The target, NADH dehydrogenase subunit E from Rhodobacterales: MRKTMMMAVFMMGLAAPVAANPPLRDVQQIDDALYTVGLANEIRRKCPDISARFFKAISYLRALEDQARELGYSEAEIKAHLESDTEKKRLRARAADEMKAAGYKQNKQGYCALGRAEIAQKTEIGALLRVSR

The starting minibinder, 65 residues long: EEVELTPKQQKALEKAIKYLERRMYFDDKFSKSDKRELARLVKKADNGEDDEDFEGDDLDAFLND

Predicted starting complex, target first:
Amino acid sequence: MRKTMMMAVFMMGLAAPVAANPPLRDVQQIDDALYTVGLANEIRRKCPDISARFFKAISYLRALEDQARELGYSEAEIKAHLESDTEKKRLRARAADEMKAAGYKQNKQGYCALGRAEIAQKTEIGALLRVSR
Amino acid sequence: EEVELTPKQQKALEKAIKYLERRMYFDDKFSKSDKRELARLVKKADNGEDDEDFEGDDLDAFLND
């Protein structure tokens, strides 16, 4: 008499997580660069006495996109991240928190004072700005 | 108040506006004044003039496409 034993082969492969690229928001060099551009743009929008150096901003953003491509992100991933309203809101909230921590009021006068300080200290933010003529 | 642009310069301006508006964080769209300033800079860059608001070949991708 033959016994047939049915073994259910349970293929719970431990799929090692495929090493996908982390979200661009977690890539500090990318996130800090987007923060820099966003805060510079907020400063010039809120302070009439400060103007953006728009073409330096273009060059800065293109360099950021090149860095993301070198890290292995697709054009579609980079574009979706840079154009994301969710990320813009998150970075705006970071800017508000950091201005408050640094003692700047979140009004016209505070943005002007911040912008002048950044320009005078030649920070990355300040490099995207100039005093209006 | 107007900035006269060649057809090449107008195309470069439109590309620059679109690029920045899609990637500018925190804020909406360029004002008429912003667009006029961009037009002035595009013209200067195409003519090889200096401006403190750009360096080197910042606009080459927009002017030479």

The site was mostly helical. The target's Phe54, Phe55, Ile58 and Leu61 formed a hydrophobic patch, bordered by basic residues such as Arg44, Arg53 and Arg130 and by the acidic Glu65 and Glu83. The binder met it with three helices and their connecting loops.

All structures and outcomes were computed rather than measured, with each effect drawn from a comparison of predicted interfaces. Every design was made from, and judged against, the best so far, called the incumbent.

## Design 1: Asp58Leu

Under Asp58Leu, predicted affinity held steady. The loop aspartate had only grazed the target, whereas leucine rested against target Ile58. This small hydrophobic contact apparently added little.

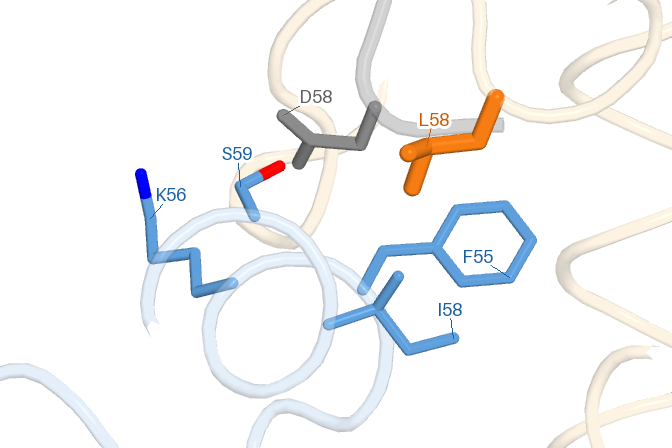
Asp58Leu, with the old side chain gray, the new one orange, and target Phe55, Lys56, Ile58 and Ser59 blue. Each close-up shows one of several predicted models, with close polar atoms joined by dashes; the description keeps to bonds found in a majority of the models.

## Design 2: Tyr25Leu + Val42His

Tyr25Leu + Val42His was expected to weaken binding. Leucine kept the loop's backbone hydrogen bond to target Asn41 but traded tyrosine's broad packing for target Val37 alone. In the second helix, histidine placed a polar ring against target Phe55. Either mutation could have been responsible.

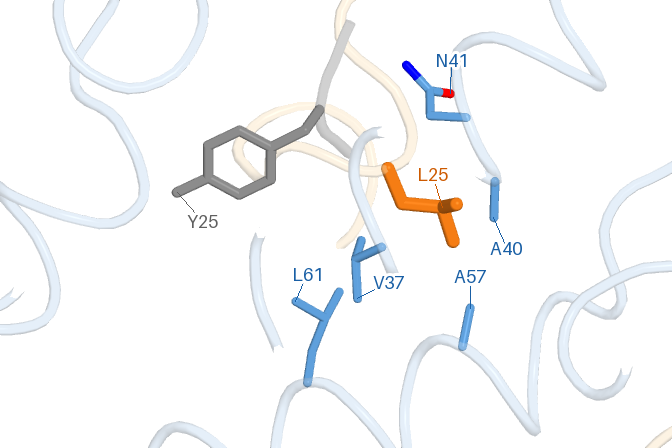
Tyr25Leu near target Val37 and Asn41, with the old binder laid onto the new pose.

## Design 3: Tyr19Phe

If tested, Tyr19Phe was expected to come out level with the incumbent. This first-helix residue lost its hydrogen bonds to target Glu65 and the Arg62 backbone, but still lay against Ile58 and Leu61. The ring therefore seemed to matter more than its hydroxyl.

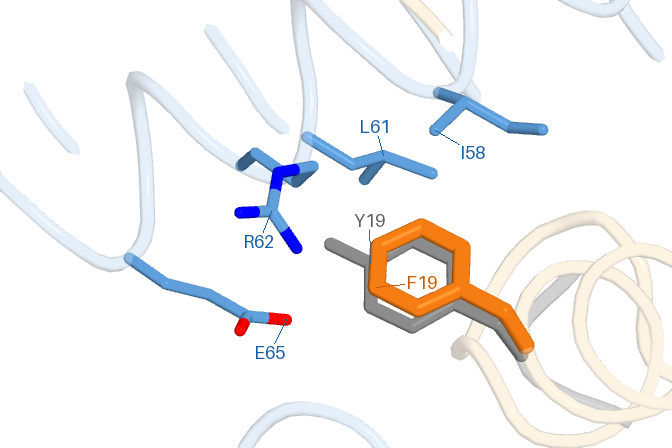
Tyr19Phe beside target Ile58, Leu61, Arg62 and Glu65.

## Design 4: Val42Trp + Phe62Leu

Following Val42Trp + Phe62Leu, the modelled complex showed impaired binding. The positions kept their respective target partners, Phe55 and Ile58, but binder Leu41 lost contact with Phe55. Tryptophan may have crowded its neighbour, or the smaller leucine in the third helix may have covered Ile58 less well.

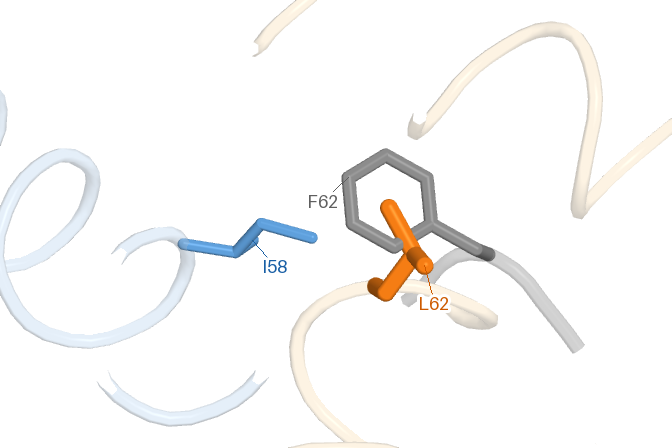
Phe62Leu beside target Ile58.

## Design 5: Glu52Tyr + Leu59Tyr

Under Glu52Tyr + Leu59Tyr, computed affinity was unchanged. In the binder's loop, Tyr52 kept a backbone hydrogen bond to target Arg53 and added packing against Arg53 and Arg130. Binder Tyr59 met target Phe55 as leucine had. The added rings seemed tolerated, without net benefit.

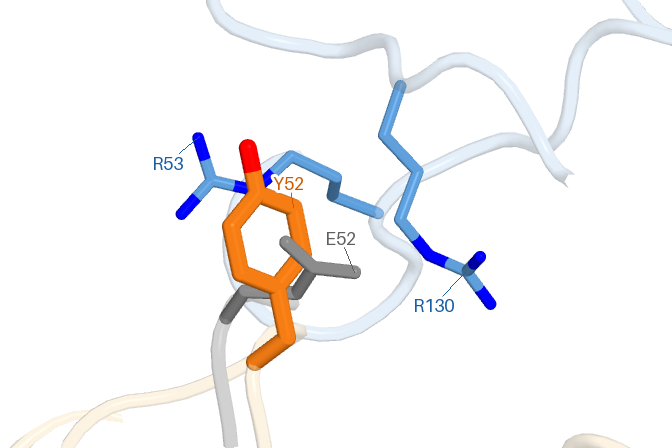
Glu52Tyr with target Arg53 and Arg130.

## Design 6: Asp27Thr

Asp27Thr was expected to leave binding as it was. The loop aspartate had touched target Arg45 and formed a salt bridge with Arg92, while threonine merely brushed Lys88. That ion pair appeared dispensable, as often happens where water competes for charges.

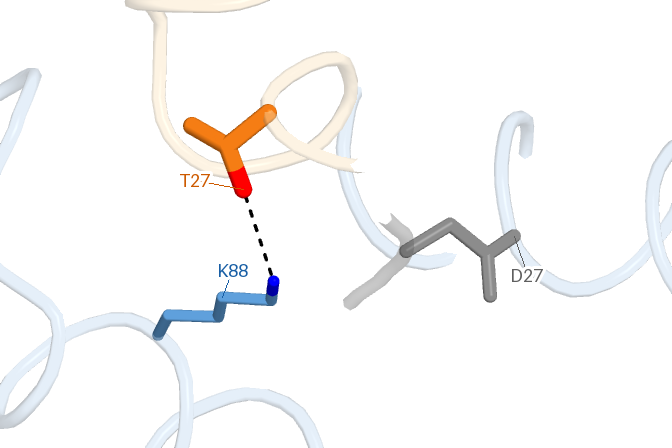
Asp27Thr near target Lys88, with the old binder laid onto the new pose.

## Design 7: Tyr19Lys

Tyr19Lys was predicted to fall far behind the incumbent if tested. No reliable bound arrangement emerged, so the lysine's contacts could not be read. Since phenylalanine had been tolerated, the likely cause was exchanging a ring for a flexible, charged chain beside target Ile58 and Leu61.

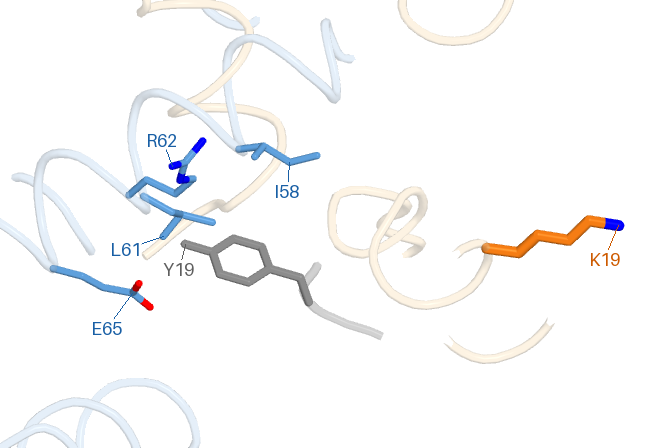
Tyr19Lys laid onto the earlier design's pose, with target Ile58, Leu61, Arg62 and Glu65.

## Design 8: Glu52Gln + Asp58Met

Following Glu52Gln + Asp58Met, the modelled complex bound as before. Glutamine kept the backbone hydrogen bond to target Arg53 and added another through its side chain, while methionine settled against target Ser59. Once again, closer contact at these loop positions brought no evident advantage.

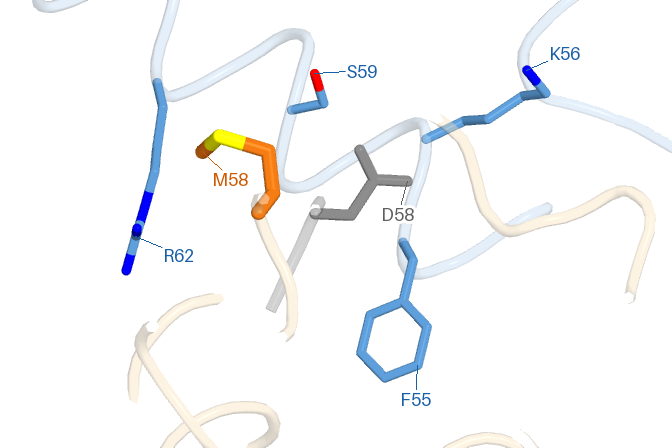
Asp58Met near target Phe55, Lys56, Ser59 and Arg62.

## Design 9: Glu55Trp

Under Glu55Trp, predicted affinity stayed about the same. The loop gave up a salt bridge with target Lys56 for packing against Lys56, Ser59 and Tyr60, plus a backbone hydrogen bond to Ser59. Gain and loss may have cancelled, and the starting design remained the incumbent.

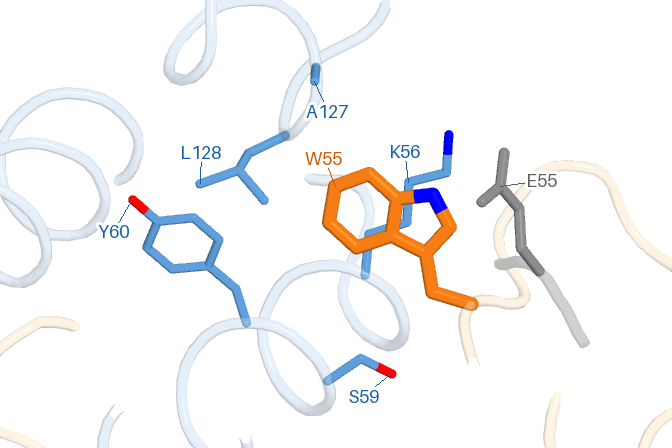
Glu55Trp beside target Lys56, Ser59 and Tyr60.

## Design 10: Phe54Ile + Asp57Phe

Phe54Ile + Asp57Phe was expected to improve binding, and this design became the incumbent. Isoleucine preserved the loop's contact with target Phe55, and the new phenylalanine joined it from a position that had lacked a steady partner. Binder Glu52 and Asp65 gained salt bridges with target Arg53 and Arg62, although binder Glu55 and Leu59 lost contacts. Better burial of target Phe55 was a plausible cause, but neither mutation was examined alone.

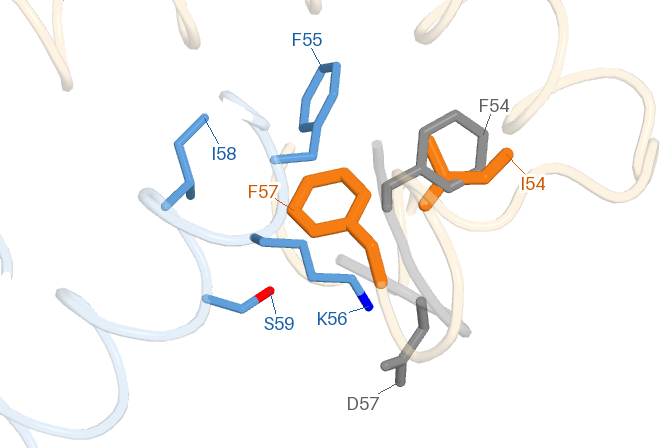
Phe54Ile + Asp57Phe with target Phe55, Lys56, Ile58 and Ser59.

## Design 11: Asp28Trp

In a test, Asp28Trp was expected to match the new incumbent. The loop aspartate's salt bridge with target Arg45 gave way to packing against target Val37, Asn41, Arg44 and Phe54. The broad indole surface may have just repaid the lost ion pair.

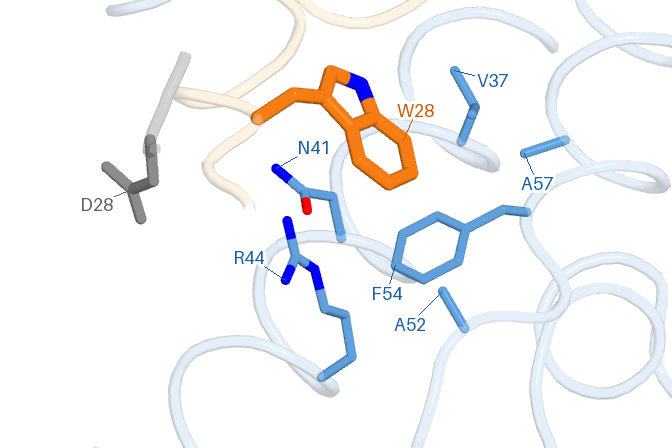
Asp28Trp near target Val37, Asn41, Arg44 and Phe54, with the old binder laid onto the new pose.

## Design 12: Tyr25Gly

Following Tyr25Gly, the modelled complex showed improved binding, and the mutation was carried forward. Tyrosine had lain against target Leu34, Lys88 and Leu91, whereas glycine made little contact. However, binder Phe26 gained packing against target Leu39 and a backbone hydrogen bond to Arg92. Glycine's small size and backbone freedom, which the earlier leucine lacked, probably let the loop seat this neighbouring ring better.

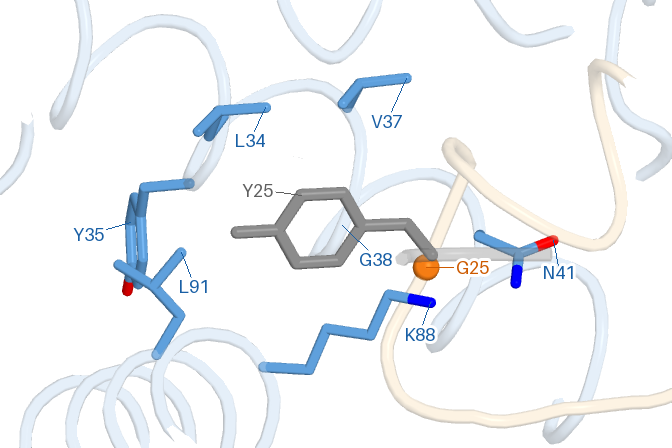
Tyr25Gly near target Leu34, Gly38, Asn41, Lys88 and Leu91.

## Design 13: Asp27Pro + Phe30Tyr

Under Asp27Pro + Phe30Tyr, predicted affinity went down. Proline removed a negative charge near target Asp85, but binder Phe26 lost its hydrogen bond to target Arg92 and its contact with Ala95. Tyrosine stayed against target Phe54 and also reached Arg44. Proline's rigidity may have unsettled the loop, though a cost from the new hydroxyl could not be excluded.

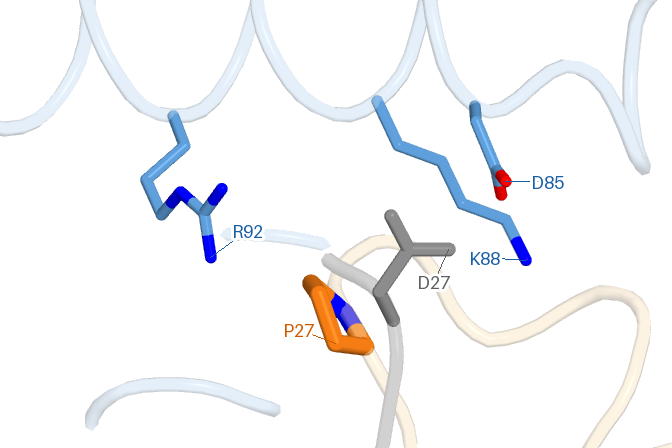
Asp27Pro near target Asp85, Lys88 and Arg92.

## Design 14: Arg23Val + Met24Leu

Arg23Val + Met24Leu was expected to weaken binding. At the end of the first helix, valine retained arginine's packing against target Leu61 and Leu82 but lost its salt bridges with Glu65 and Glu83. Leucine touched target Asn41 without reaching Phe54 and Ala57 as methionine had. Lost charge and shorter reach may both have counted.

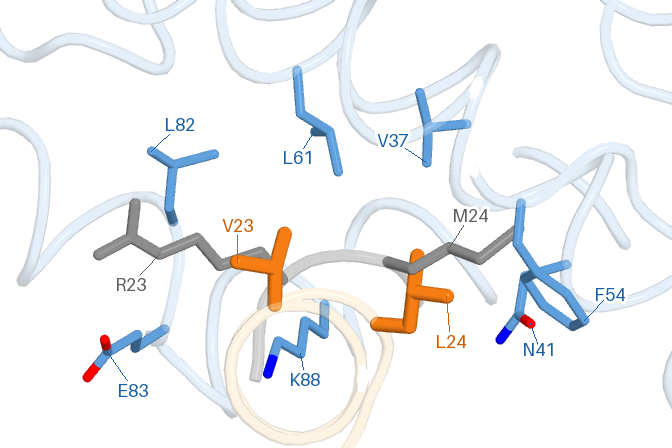
Arg23Val + Met24Leu with target Asn41, Phe54, Leu61, Leu82 and Glu83.

## Design 15: Leu38Trp + Ala61Asp

If tested, Leu38Trp + Ala61Asp was predicted to trail the incumbent. The second-helix leucine had spanned target Phe54 and Phe55, but tryptophan met only Phe54, and binder Met24 lost its hold on target Phe54 and Ala57. Aspartate gained a salt bridge with target Arg62, which apparently did not offset the disturbed packing.

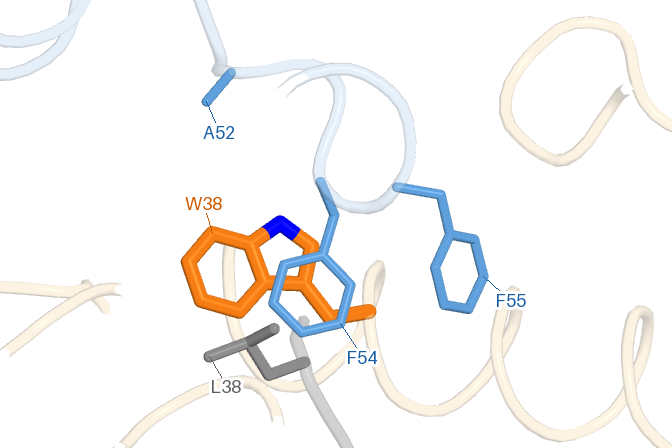
Leu38Trp beside target Ala52, Phe54 and Phe55.

## Design 16: Leu20Phe + Arg23Ala

Following Leu20Phe + Arg23Ala, the modelled complex showed severely impaired binding. Alanine kept only target Leu61, giving up Leu82 and the salt bridges with Glu65 and Glu83. Phenylalanine retained leucine's partners and added target Ala57, while binder Met24 lost Ala57 and Phe54. Crowding may have compounded the loss of arginine, but the effects could not be separated.

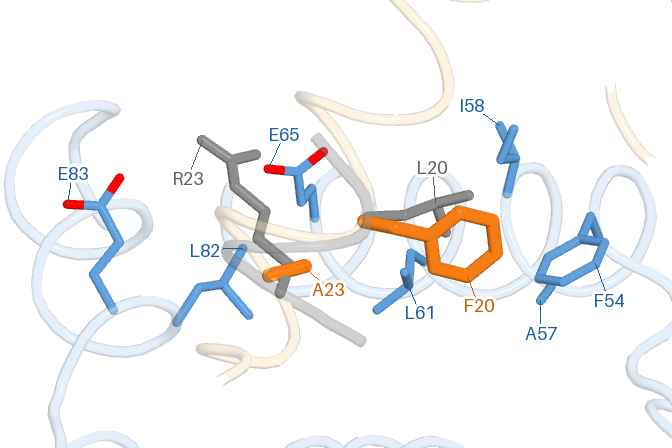
Leu20Phe + Arg23Ala with target Phe54, Ala57, Leu61, Glu65 and Glu83.

## Design 17: Asp28Leu + Glu55Asp

Under Asp28Leu + Glu55Asp, computed affinity fell. Either acid at binder position 55 scarcely reached target Lys56. Leucine lost the salt bridge with target Arg45 and, unlike the earlier tryptophan, supplied little packing in return, making it the likelier, though unproven, cause.

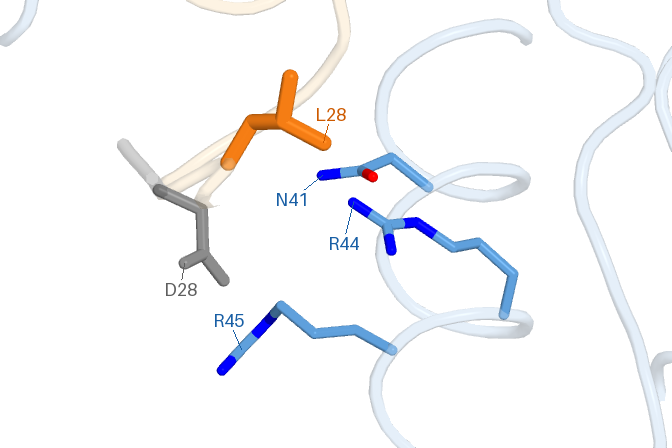
Asp28Leu near target Asn41, Arg44 and Arg45.

## What the predictions favored

The best design carried Tyr25Gly + Phe54Ile + Asp57Phe and was predicted to bind far better than the start, through a confidently modelled interface.

Its sequence: EEVELTPKQQKALEKAIKYLERRMGFDDKFSKSDKRELARLVKKADNGEDDEDIEGFDLDAFLND

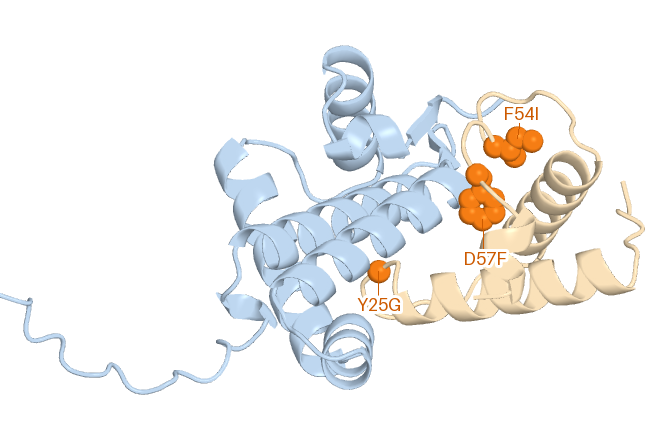
The final complex, with the target pale blue, the binder pale orange and the side chains that differ from the start as orange spheres.

The predictions favored closely fitted hydrophobic cover for target Phe54, Phe55, Ile58 and Leu61. On the binder, this meant an aromatic ring at position 19, moderately sized nonpolar side chains at 20, 24, 38, 42 and 54, and phenylalanines at 57 and 62. Around that core, they favored binder Arg23 facing target Glu65 and Glu83, a glycine preceding binder Phe26, and either an acid or a broad ring at position 28. Many of these preferences rested on paired mutations.

Extra contacts at binder positions 52, 55 and 58 offered little. The predictions argued against lysine at 19 and, less certainly, against removing Arg23, placing proline at 27, or forcing larger rings into positions 20, 38 and 42.